Designing a minibinder against SsgA

The binder covers a mixed surface on SsgA, a sporulation and cell division protein from Kitasatospora. One part is a helical stretch near the target's C-terminus, where leucines and a valine lie among acidic residues. The other is a neighbouring set of strands and loops bearing aromatic and acidic side chains.

Target sequence: MNPEEAPGEPQVPPQRDSAVRVVRYLVLEVVVAPGLHVPVVARLRYGADEPYTVHLDSHVDLPDPVIWSLSRDVLLAGLTRPAGFGDMSVAPGHGPDRGHLLLALRGEEADALLRLPARTLRDFLRRTECVVPVGCEQEHVDLDGLVERLLREDDDGDGG

Starting binder, with 63 residues and three helices: MRYRGLSEEEKRELLKRFVEIIREAKRIGGRELARKVLEFMLKYPFNRGQAELLREIYKRLRR

Predicted starting complex, target first:
């Protein structure tokens, strides 16, 4: 057992749902040009406090880390078929990309095309489903309350 | 590479668009449709700007 160098942390039981998190480090590849792939150490994160969202963090010695907030539902669908909305599209790889998930993300300076091991992502997503099953996300978000707050705060009503 | 492009004014404009969508959903199908549309928006943000704003919405709920 590798001590987190903080043996007391497993003994902090007063934390409720905020302590239930899924984290997975992985090496993914950024496709910077045809046939030119750059390995990047990255991290997937999920917590019940944001039950619809998977965070993908890039941890490289570059000027700025890149953080993406990705739809869990789109990632799940992308394991078996192309899926996406707007700036995010996900699809299983073909031929030489078999066994990988291709994640296309649009940025302001450049698009990013990432190759992730499909098995790693699938295992991570299954762990997120143990924390919050698909279809149960609304139990962690007061959607009715948020609707009411949004409509009250924008009583200007002029829709711009 | 950094992505922090949304200004406070751009966030305000996007929020107004979100509110218009939710208000129309409520007019068409009541509280139930408005809730479903909001959940859809939380599940499927179109871009980083929408994702960023939706995280602010999360923060308001957790307050």
């Amino acid at each position: 057992m590798n001590p987190e160098e903080a043996p007391g942390e497993p003994q902090v039981p007063p934390q409720r749902d905020s302590a239930v998190r899924v984290v997975r480090y992985l090496v993914l590849e950024v496709v910077v040009a045809p046939g030119l792939h750059v390995p990047v150490v990255a991290r997937l994160r999920y917590g019940a406090d944001e039950p619809y969202t998977v965070h993908l963090d890039s941890h490289v010695d570059l000027p700025d880390p890149v953080i993406w907030s990705l739809s869990r539902d789109v990632l799940l669908a992308g394991l078996t078929r192309p899926a996406g909305f707007g700036d995010m599209s996900v699809a299983p790889g073909h031929g030489p990309d078999r066994g990988h998930l291709l994640l296309a993300l649009r940025g302001e300076e450049a698009d990013a095309l990432l190759r992730l091991p499909a098995r790693t992502l699938r295992d991570f997503l299954r762990r997120t489903e143990c924390v919050v099953p698909v279809g149960c996300e609304q139990e962690h978000v007061d959607l009715d309350g948020l609707v009411e707050r949004l409509l009250r705060e924008d009583d200007d009503g002029d829709g711009g | 590479m950094r992505y922090r492009g949304l200004s406070e004014e751009e966030k305000r404009e996007l929020l107004k668009r979100f509110v218009e969508i939710i208000r129309e959903a409520k007019r068409i199908g009541g509280r139930e449709l408005a809730r479903k549309v909001l959940e859809f928006m939380l599940k499927y943000p179109f871009n980083r700007g929408q994702a960023e704003l939706l995280r602010e919405i999360y923060k308001r709920l957790r307050r």

All structures and outcomes here are model predictions, and none has been tested by experiment. Each variant is made from, and compared with, the best design so far, called the parent sequence. Swaps always refer to binder residues.

1. Ala51Met replaces a small residue in binder helix 3 that just grazes target Ser69. Should it be adopted, the target is predicted to be held more weakly, so the parent sequence stands. The variant has no reliably modelled position on the target. Methionine may need more room than the space beside Ser69 allows.

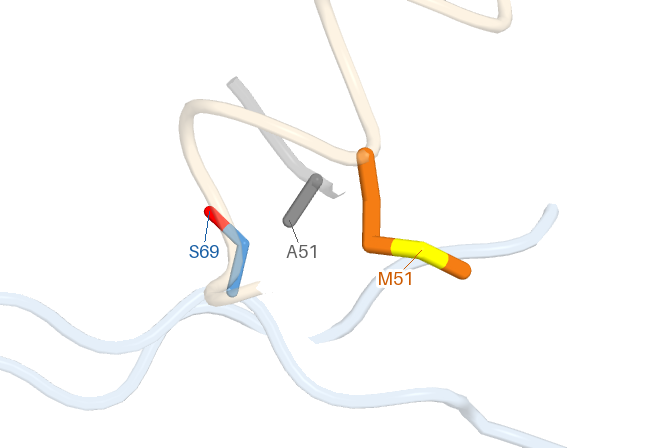
Ala51Met is overlaid on the parent's pose near target Ser69, with the old side chain gray, the new one orange and target residues blue. Only one of the repeated predictions is pictured each time, with dashes for its possible hydrogen bonds; the text goes by what most predictions agree on, which may be fewer bonds.

2. Phe40Leu removes a helix 2 ring that rests against target Phe85. Its predicted affinity class is essentially unaltered, and the swap is not kept. Leu40 has no lasting partner, and binder Ile57 and Tyr58 lose their packing with target Leu146 and Glu50. The pairing of the two rings appears to be dispensable.

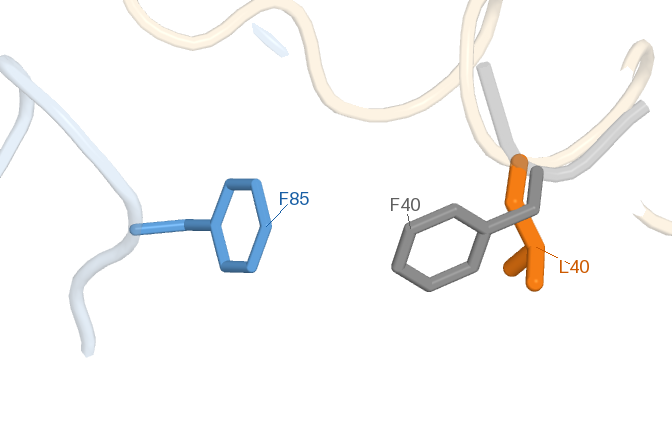
Phe40Leu is shown with target Phe85.

3. Arg2Asn/Glu39Val alters the N-terminal loop and helix 2. Arg2 brushes target Asp64 and Glu109, while Glu39 hydrogen bonds to target Tyr52 and lies against both it and Leu143. Engineered into the parent sequence, the pair loosens predicted binding and is dropped. No trustworthy pose emerges. Valine cannot supply the hydrogen bond, which is a plausible cost, although the two swaps are not separated.

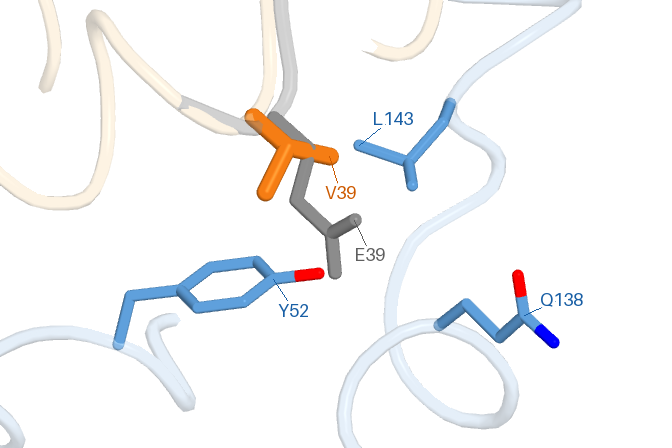
Glu39Val is shown with target Tyr52, Gln138 and Leu143.

4. Ile22Thr/Arg48Tyr/Arg63Thr changes three regions. Ile22 in helix 1 meets target Val147 and Leu151, Arg48 in helix 3 lies against target Trp68, and the terminal Arg63 sits near the like-charged target Arg149. Relative to the parent sequence, the combination makes the computed interaction weaker, and it is set aside. Its contacts are uncertain. A polar threonine facing hydrophobic residues could be responsible, but so could the other swaps.

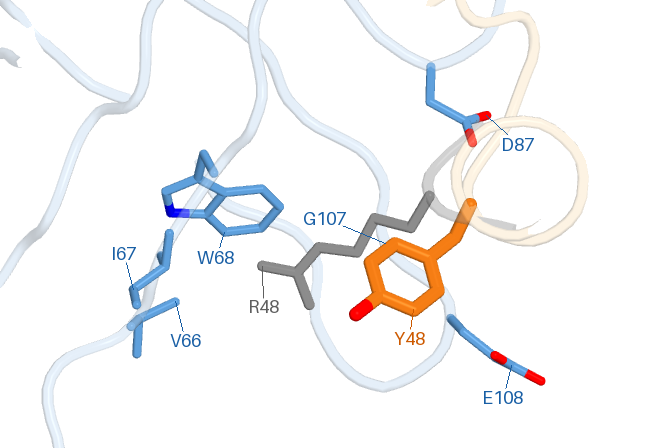
Arg48Tyr is shown with target residues including Ile67, Trp68, Asp87 and Glu108.

5. Ile22Leu reshapes the helix 1 side chain that meets target Val147 and Leu151. This variant is predicted to gain affinity and becomes the parent sequence. Leu22 now leans on target Leu150, and two like-charge approaches disappear: binder Glu39 with target Glu137, and binder Arg63 with target Arg149. Leucine stays hydrophobic and favors a helix more than isoleucine or threonine does, which may help seat this segment.

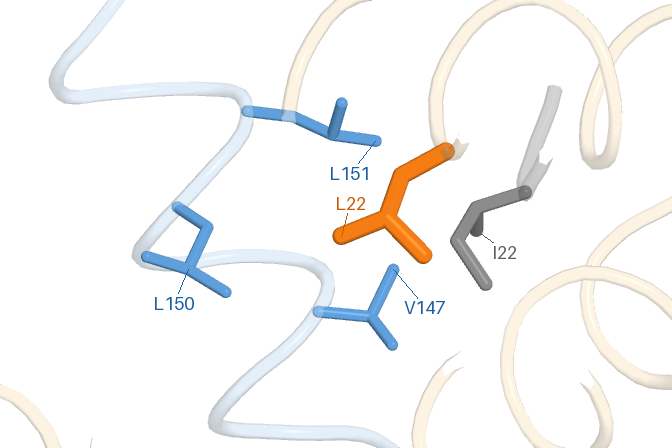
Ile22Leu is shown with target Val147, Leu150 and Leu151.

6. In Arg2Asn/Lys43Tyr, the old Arg2 only skims target Glu109, whereas Lys43 at the end of helix 2 lies along target Tyr52 and makes a backbone hydrogen bond with target Ser71. Should the pair be adopted, the target is expected to be held far more weakly, so it is discarded. The variant cannot be placed with confidence. A rigid, neutral ring may fit poorly where a flexible lysine can approach target Asp73, though its effect is not isolated.

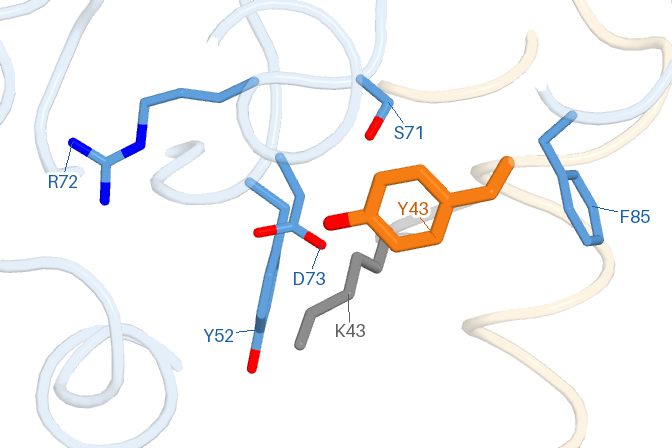
Lys43Tyr is overlaid on the parent's pose among target Tyr52, Ser71, Arg72, Asp73 and Phe85.

7. Leu38Ile/Ala51Tyr replaces the helix 2 leucine nestled among target Leu143, Leu146 and Val147, along with the alanine that now rests on target Ser69. The predicted affinity class is compromised, and neither swap is kept. No dependable binding geometry is found. Either could hurt: isoleucine branches closer to the backbone, and tyrosine, like methionine earlier, may crowd position 51.

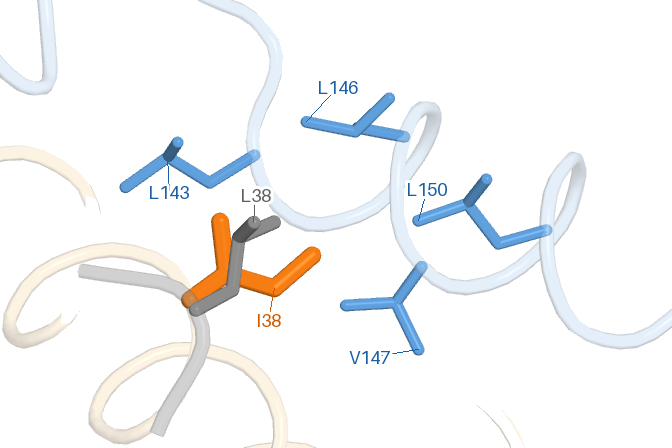
Leu38Ile is shown with target Leu143, Leu146, Val147 and Leu150.

8. Arg2Asn/Glu39Val returns, now alongside binder Leu22. Arg2 grazes target Glu109, and Glu39 still hydrogen bonds to target Tyr52 and touches target Leu143. Built into this parent sequence, the pair again loosens modelled binding and is dropped. The pose is again unresolved. The repeat suggests that the change in helix 1 does not make up for what these swaps remove.

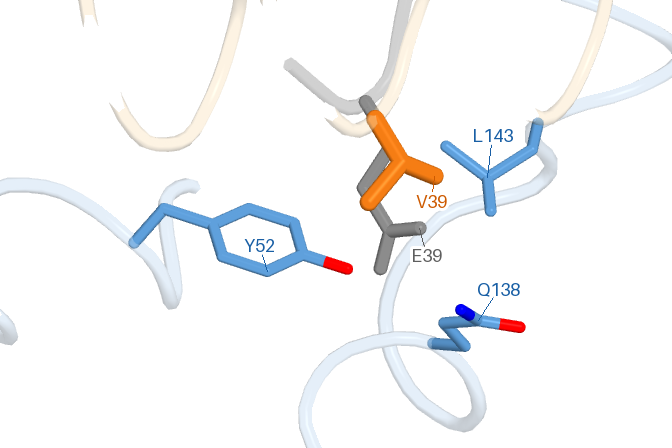
Glu39Val is drawn beside target Tyr52, Gln138 and Leu143.

9. Phe46Lys falls in the loop between helices 2 and 3, where Phe46 contacts target Phe85 and shares a backbone-to-backbone hydrogen bond with target Asp87. Relative to the parent sequence, it makes the predicted interaction stronger and is carried forward. The backbone bond survives the loss of the ring, and binder Arg48 gains a hydrogen bond to the backbone of target Ile67. A flexible, positive side chain probably suits the acidic surroundings of Asp87.

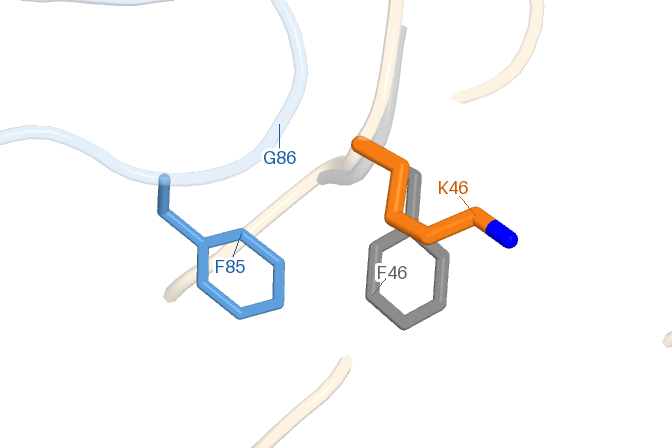
Phe46Lys is shown with target Phe85 and Gly86.

10. Arg17Glu/Leu33Glu puts glutamates in helices 1 and 2, at positions with no persistent target contact. The variant is expected to gain affinity, and both swaps join the parent sequence. Neither glutamate engages the target, and the bond from binder Arg48 to target Ile67 is lost, so the contacts do not explain the gain. An effect on the binder's own fold or charge balance is possible.

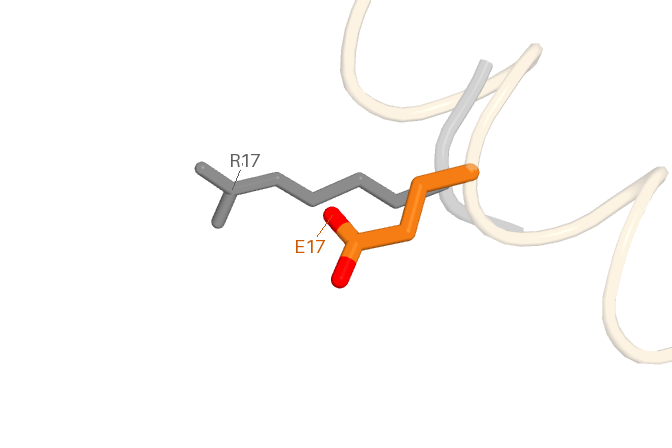
Arg17Glu is shown with no target residue near enough to draw.

11. Arg31Asp reverses the charge of a helix 2 residue that lies against target Asp144 and forms a salt bridge with target Glu148. Should it be adopted, the target is predicted to be held about equally tightly, and the parent sequence stays. Asp31 keeps only a glancing contact with Asp144. The salt bridge seems to add little, perhaps because water competes for it.

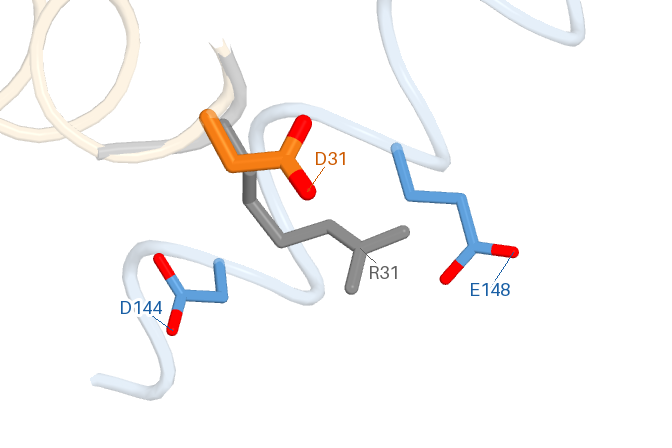
Arg31Asp is shown with target Asp144 and Glu148.

12. Lys46Tyr puts a ring back in the loop, where the lysine now touches target Phe85 and keeps its backbone bond to target Asp87. The computed affinity class is compromised, so Lys46 remains. Tyrosine makes both of those contacts, and binder Asn47 adds packing with Asp87, so lost contacts are not the explanation. Since lysine outperforms both aromatic residues, its charge or flexibility is the likelier advantage.

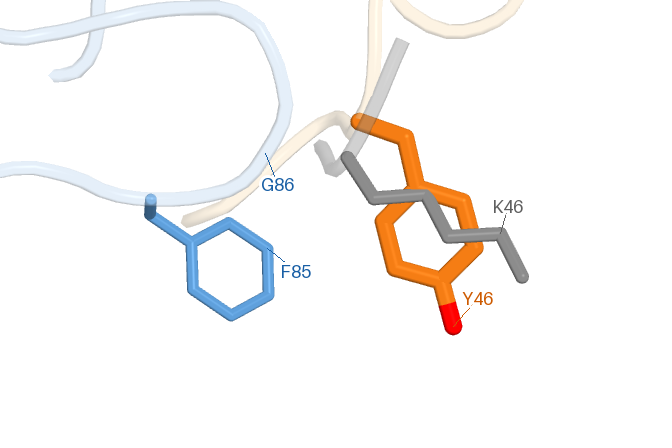
Lys46Tyr is shown with target Phe85 and Gly86.

13. Lys16Arg exchanges basic residues at a helix 1 position with no regular target partner. Engineered into the parent sequence, it roughly preserves predicted binding and is not taken up. Arg16 just reaches target Asp154. Binder Arg55 and Ile57 gain packing with target His55 and Leu150, while binder Arg23 and Arg31 lose salt bridges to target Asp155 and Glu148. These shifts may offset each other.

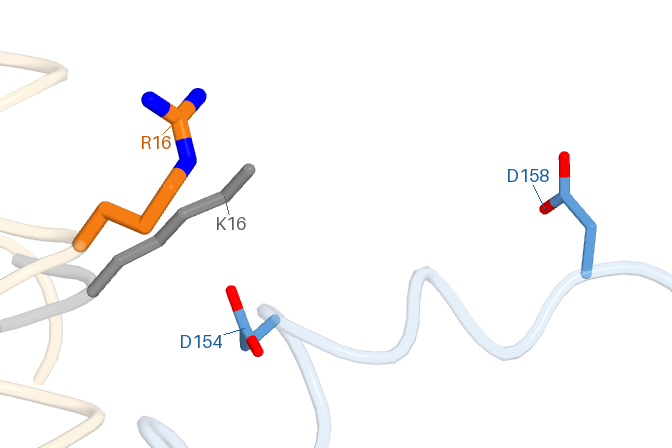
Lys16Arg is shown with target Asp154 and Asp158.

14. Tyr3His changes an N-terminal loop residue that has no stable hold on the target. Relative to the parent sequence, it makes the modelled interaction neither clearly stronger nor weaker, and Tyr3 stays. Histidine also finds no partner, although binder Arg35 picks up packing with target Asp144. Neither ring seems to contribute much here.

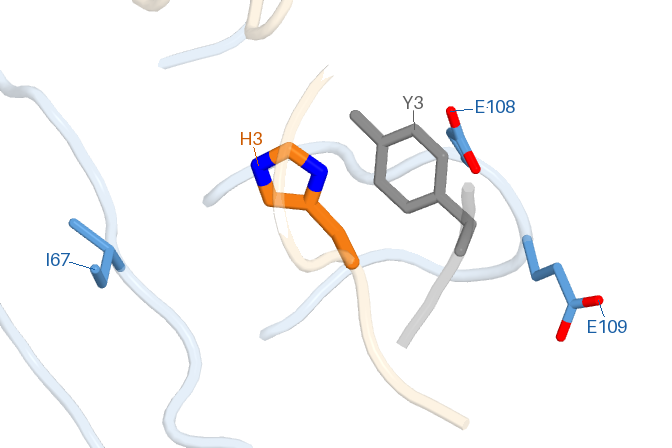
Tyr3His is shown with target Ile67, Glu108 and Glu109.

15. Arg27Lys/Gln50Glu/Ile57Leu makes one swap in helix 1 and two in helix 3. Of the old residues, only Ile57 consistently touches the target, at Leu146. The variant is predicted to gain affinity and becomes the parent sequence. Leu57 keeps that contact, while Lys27 and Glu50 stay unengaged. New hydrogen bonds link binder Arg55 to target Ser69, and binder Tyr58 to target Thr53 and the backbone of target Tyr52. Helix 3 may be better seated, but no single swap can be credited.

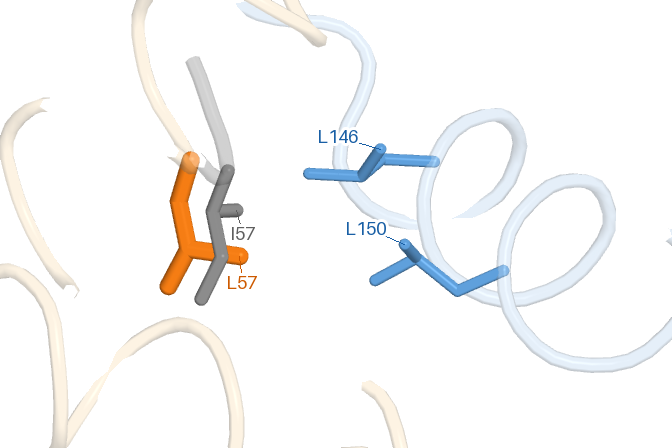
Ile57Leu is shown with target Leu146 and Leu150.

16. Arg2Asp/Arg35Tyr/Glu39Phe replaces a currently unengaged loop arginine and two helix 2 residues. Both Arg35 and Glu39 lie against target Leu143 and hydrogen bond to target Gln138; Arg35 also forms a salt bridge with target Asp144, and Glu39 bonds to target Tyr52. The predicted affinity class is severely compromised, and the variant is dropped. The rings retain packing but none of these polar bonds, Asp2 grazes target Glu109, and binder Leu42 leaves Tyr52. Hydrophobic bulk apparently cannot replace the polar network.

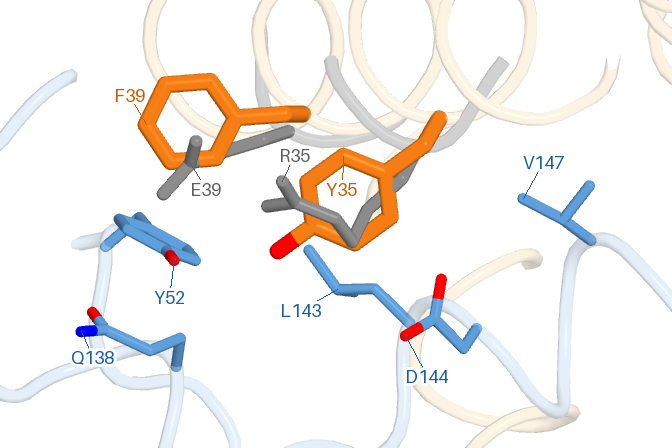
Arg35Tyr and Glu39Phe are shown with target Tyr52, Gln138, Leu143, Asp144 and Val147.

17. Leu22Arg/Arg23Tyr/Arg62Lys alters helices 1 and 3. Leu22 lightly touches target Leu150 and Leu151, Arg23 rests on Leu151 and pairs with target Asp154 and Asp155, and Arg62 pairs with target Asp49 and Glu50. For this variant, the predicted affinity class is greatly compromised, and the parent sequence stands. No credible pose is obtained. A charge facing the leucines and the removal of the Arg23 salt bridges are both plausible causes.

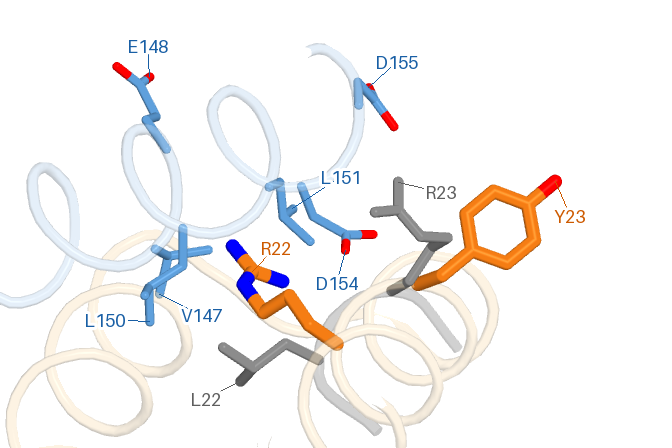
Leu22Arg and Arg23Tyr are overlaid on the parent's pose near target Leu150, Leu151, Asp154 and Asp155.

18. Gly5Arg/Leu38Val/Leu61Arg changes a loop glycine with no lasting contact and two leucines. Leu38 sits among target Leu143, Leu146 and Val147, and Leu61 in helix 3 covers target Val141, Asp142 and Leu146. Engineered into the parent sequence, the swaps sharply loosen predicted binding and are discarded. Val38 no longer reaches Leu143, and neither new arginine holds the target. Binder Glu39 loses its bond to target Gln138, although binder Arg4 gains a salt bridge to target Glu108. Poorer coverage of the hydrophobic patch is the likely cost.

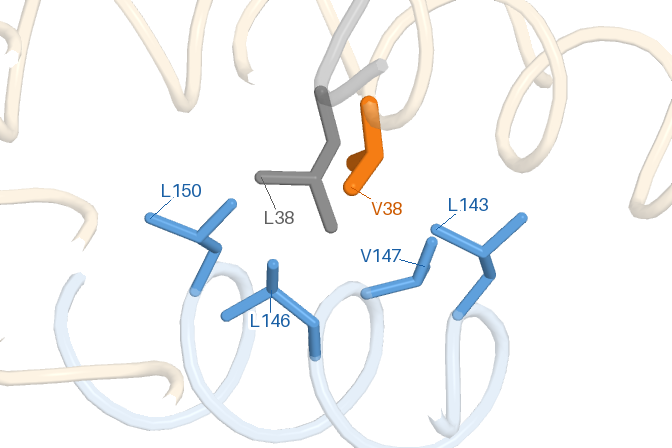
Leu38Val is shown with target Leu143, Leu146, Val147 and Leu150.

19. Arg31Met/Leu38Val removes the salt bridge to target Glu148 and shortens the leucine that meets target Leu143, Leu146 and Val147. Relative to the parent sequence, it makes the computed interaction far weaker and is not kept. Met31 settles against target Asp144 and Val147, but Val38 again misses Leu143, and binder Glu39 and Arg23 lose contacts with target Gln138 and Leu151. Because position 31 tolerates aspartate in variant 11, the shorter valine is the main suspect, though it is never tried alone.

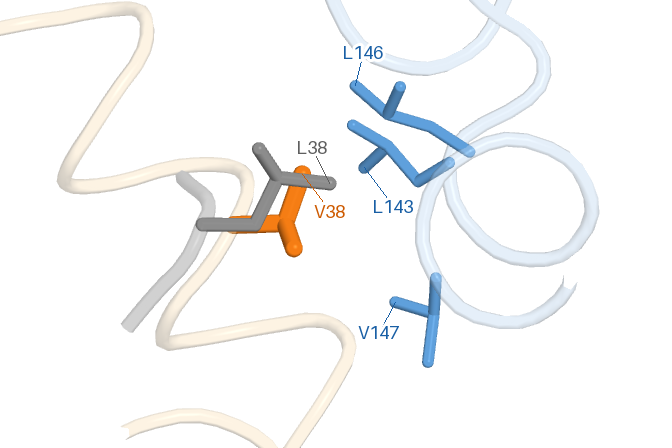
Leu38Val is drawn beside target Leu143, Leu146 and Val147.

The best design overall is variant 15, which carries Arg17Glu/Ile22Leu/Arg27Lys/Leu33Glu/Phe46Lys/Gln50Glu/Ile57Leu. It is predicted to bind far better than the starting binder, and its interface is modelled with confidence.

Final sequence: MRYRGLSEEEKRELLKEFVEILREAKKIGGREEARKVLEFMLKYPKNRGEAELLRELYKRLRR

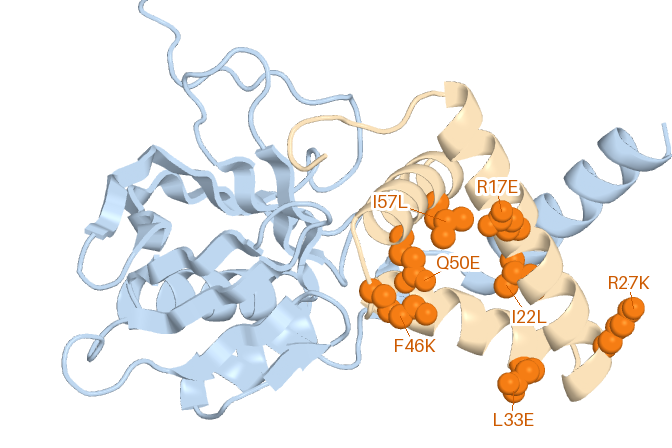
The final complex shows the target in pale blue and the binder in pale orange, with side chains that differ from the start as orange spheres.

The predictions favor a binder that covers the target's hydrophobic patch of Leu143, Leu146, Val147, Leu150 and Leu151 with aliphatic side chains of sufficient reach. Binder Leu38, Leu57 and Leu61 converge on Leu146, and leucine is preferred to isoleucine at binder position 22, although its direct contact ends up slight.

Around that patch, they favor polar side chains with specific partners. Binder Arg35 and Glu39 bond to target Gln138, Asp144 and Tyr52, binder Lys43 and Tyr44 engage target Asp73, and binder Arg55 and Tyr58 bond to target Ser69 and Thr53. Binder Arg23 and Arg62 each meet a pair of acidic target residues. Binder position 46 does better with lysine than with either ring tried, and position 51 is best left small, while positions 3, 16, 31 and 40 each tolerate the single swap tried there.

The predictions disfavor variants with beta-branched residues at binder position 38, polar or charged residues at 22 or 61, valine at 39, or aromatic rings at 23, 35, 39 or 43. These warnings come from combined swaps, so they apply most firmly to the combinations themselves.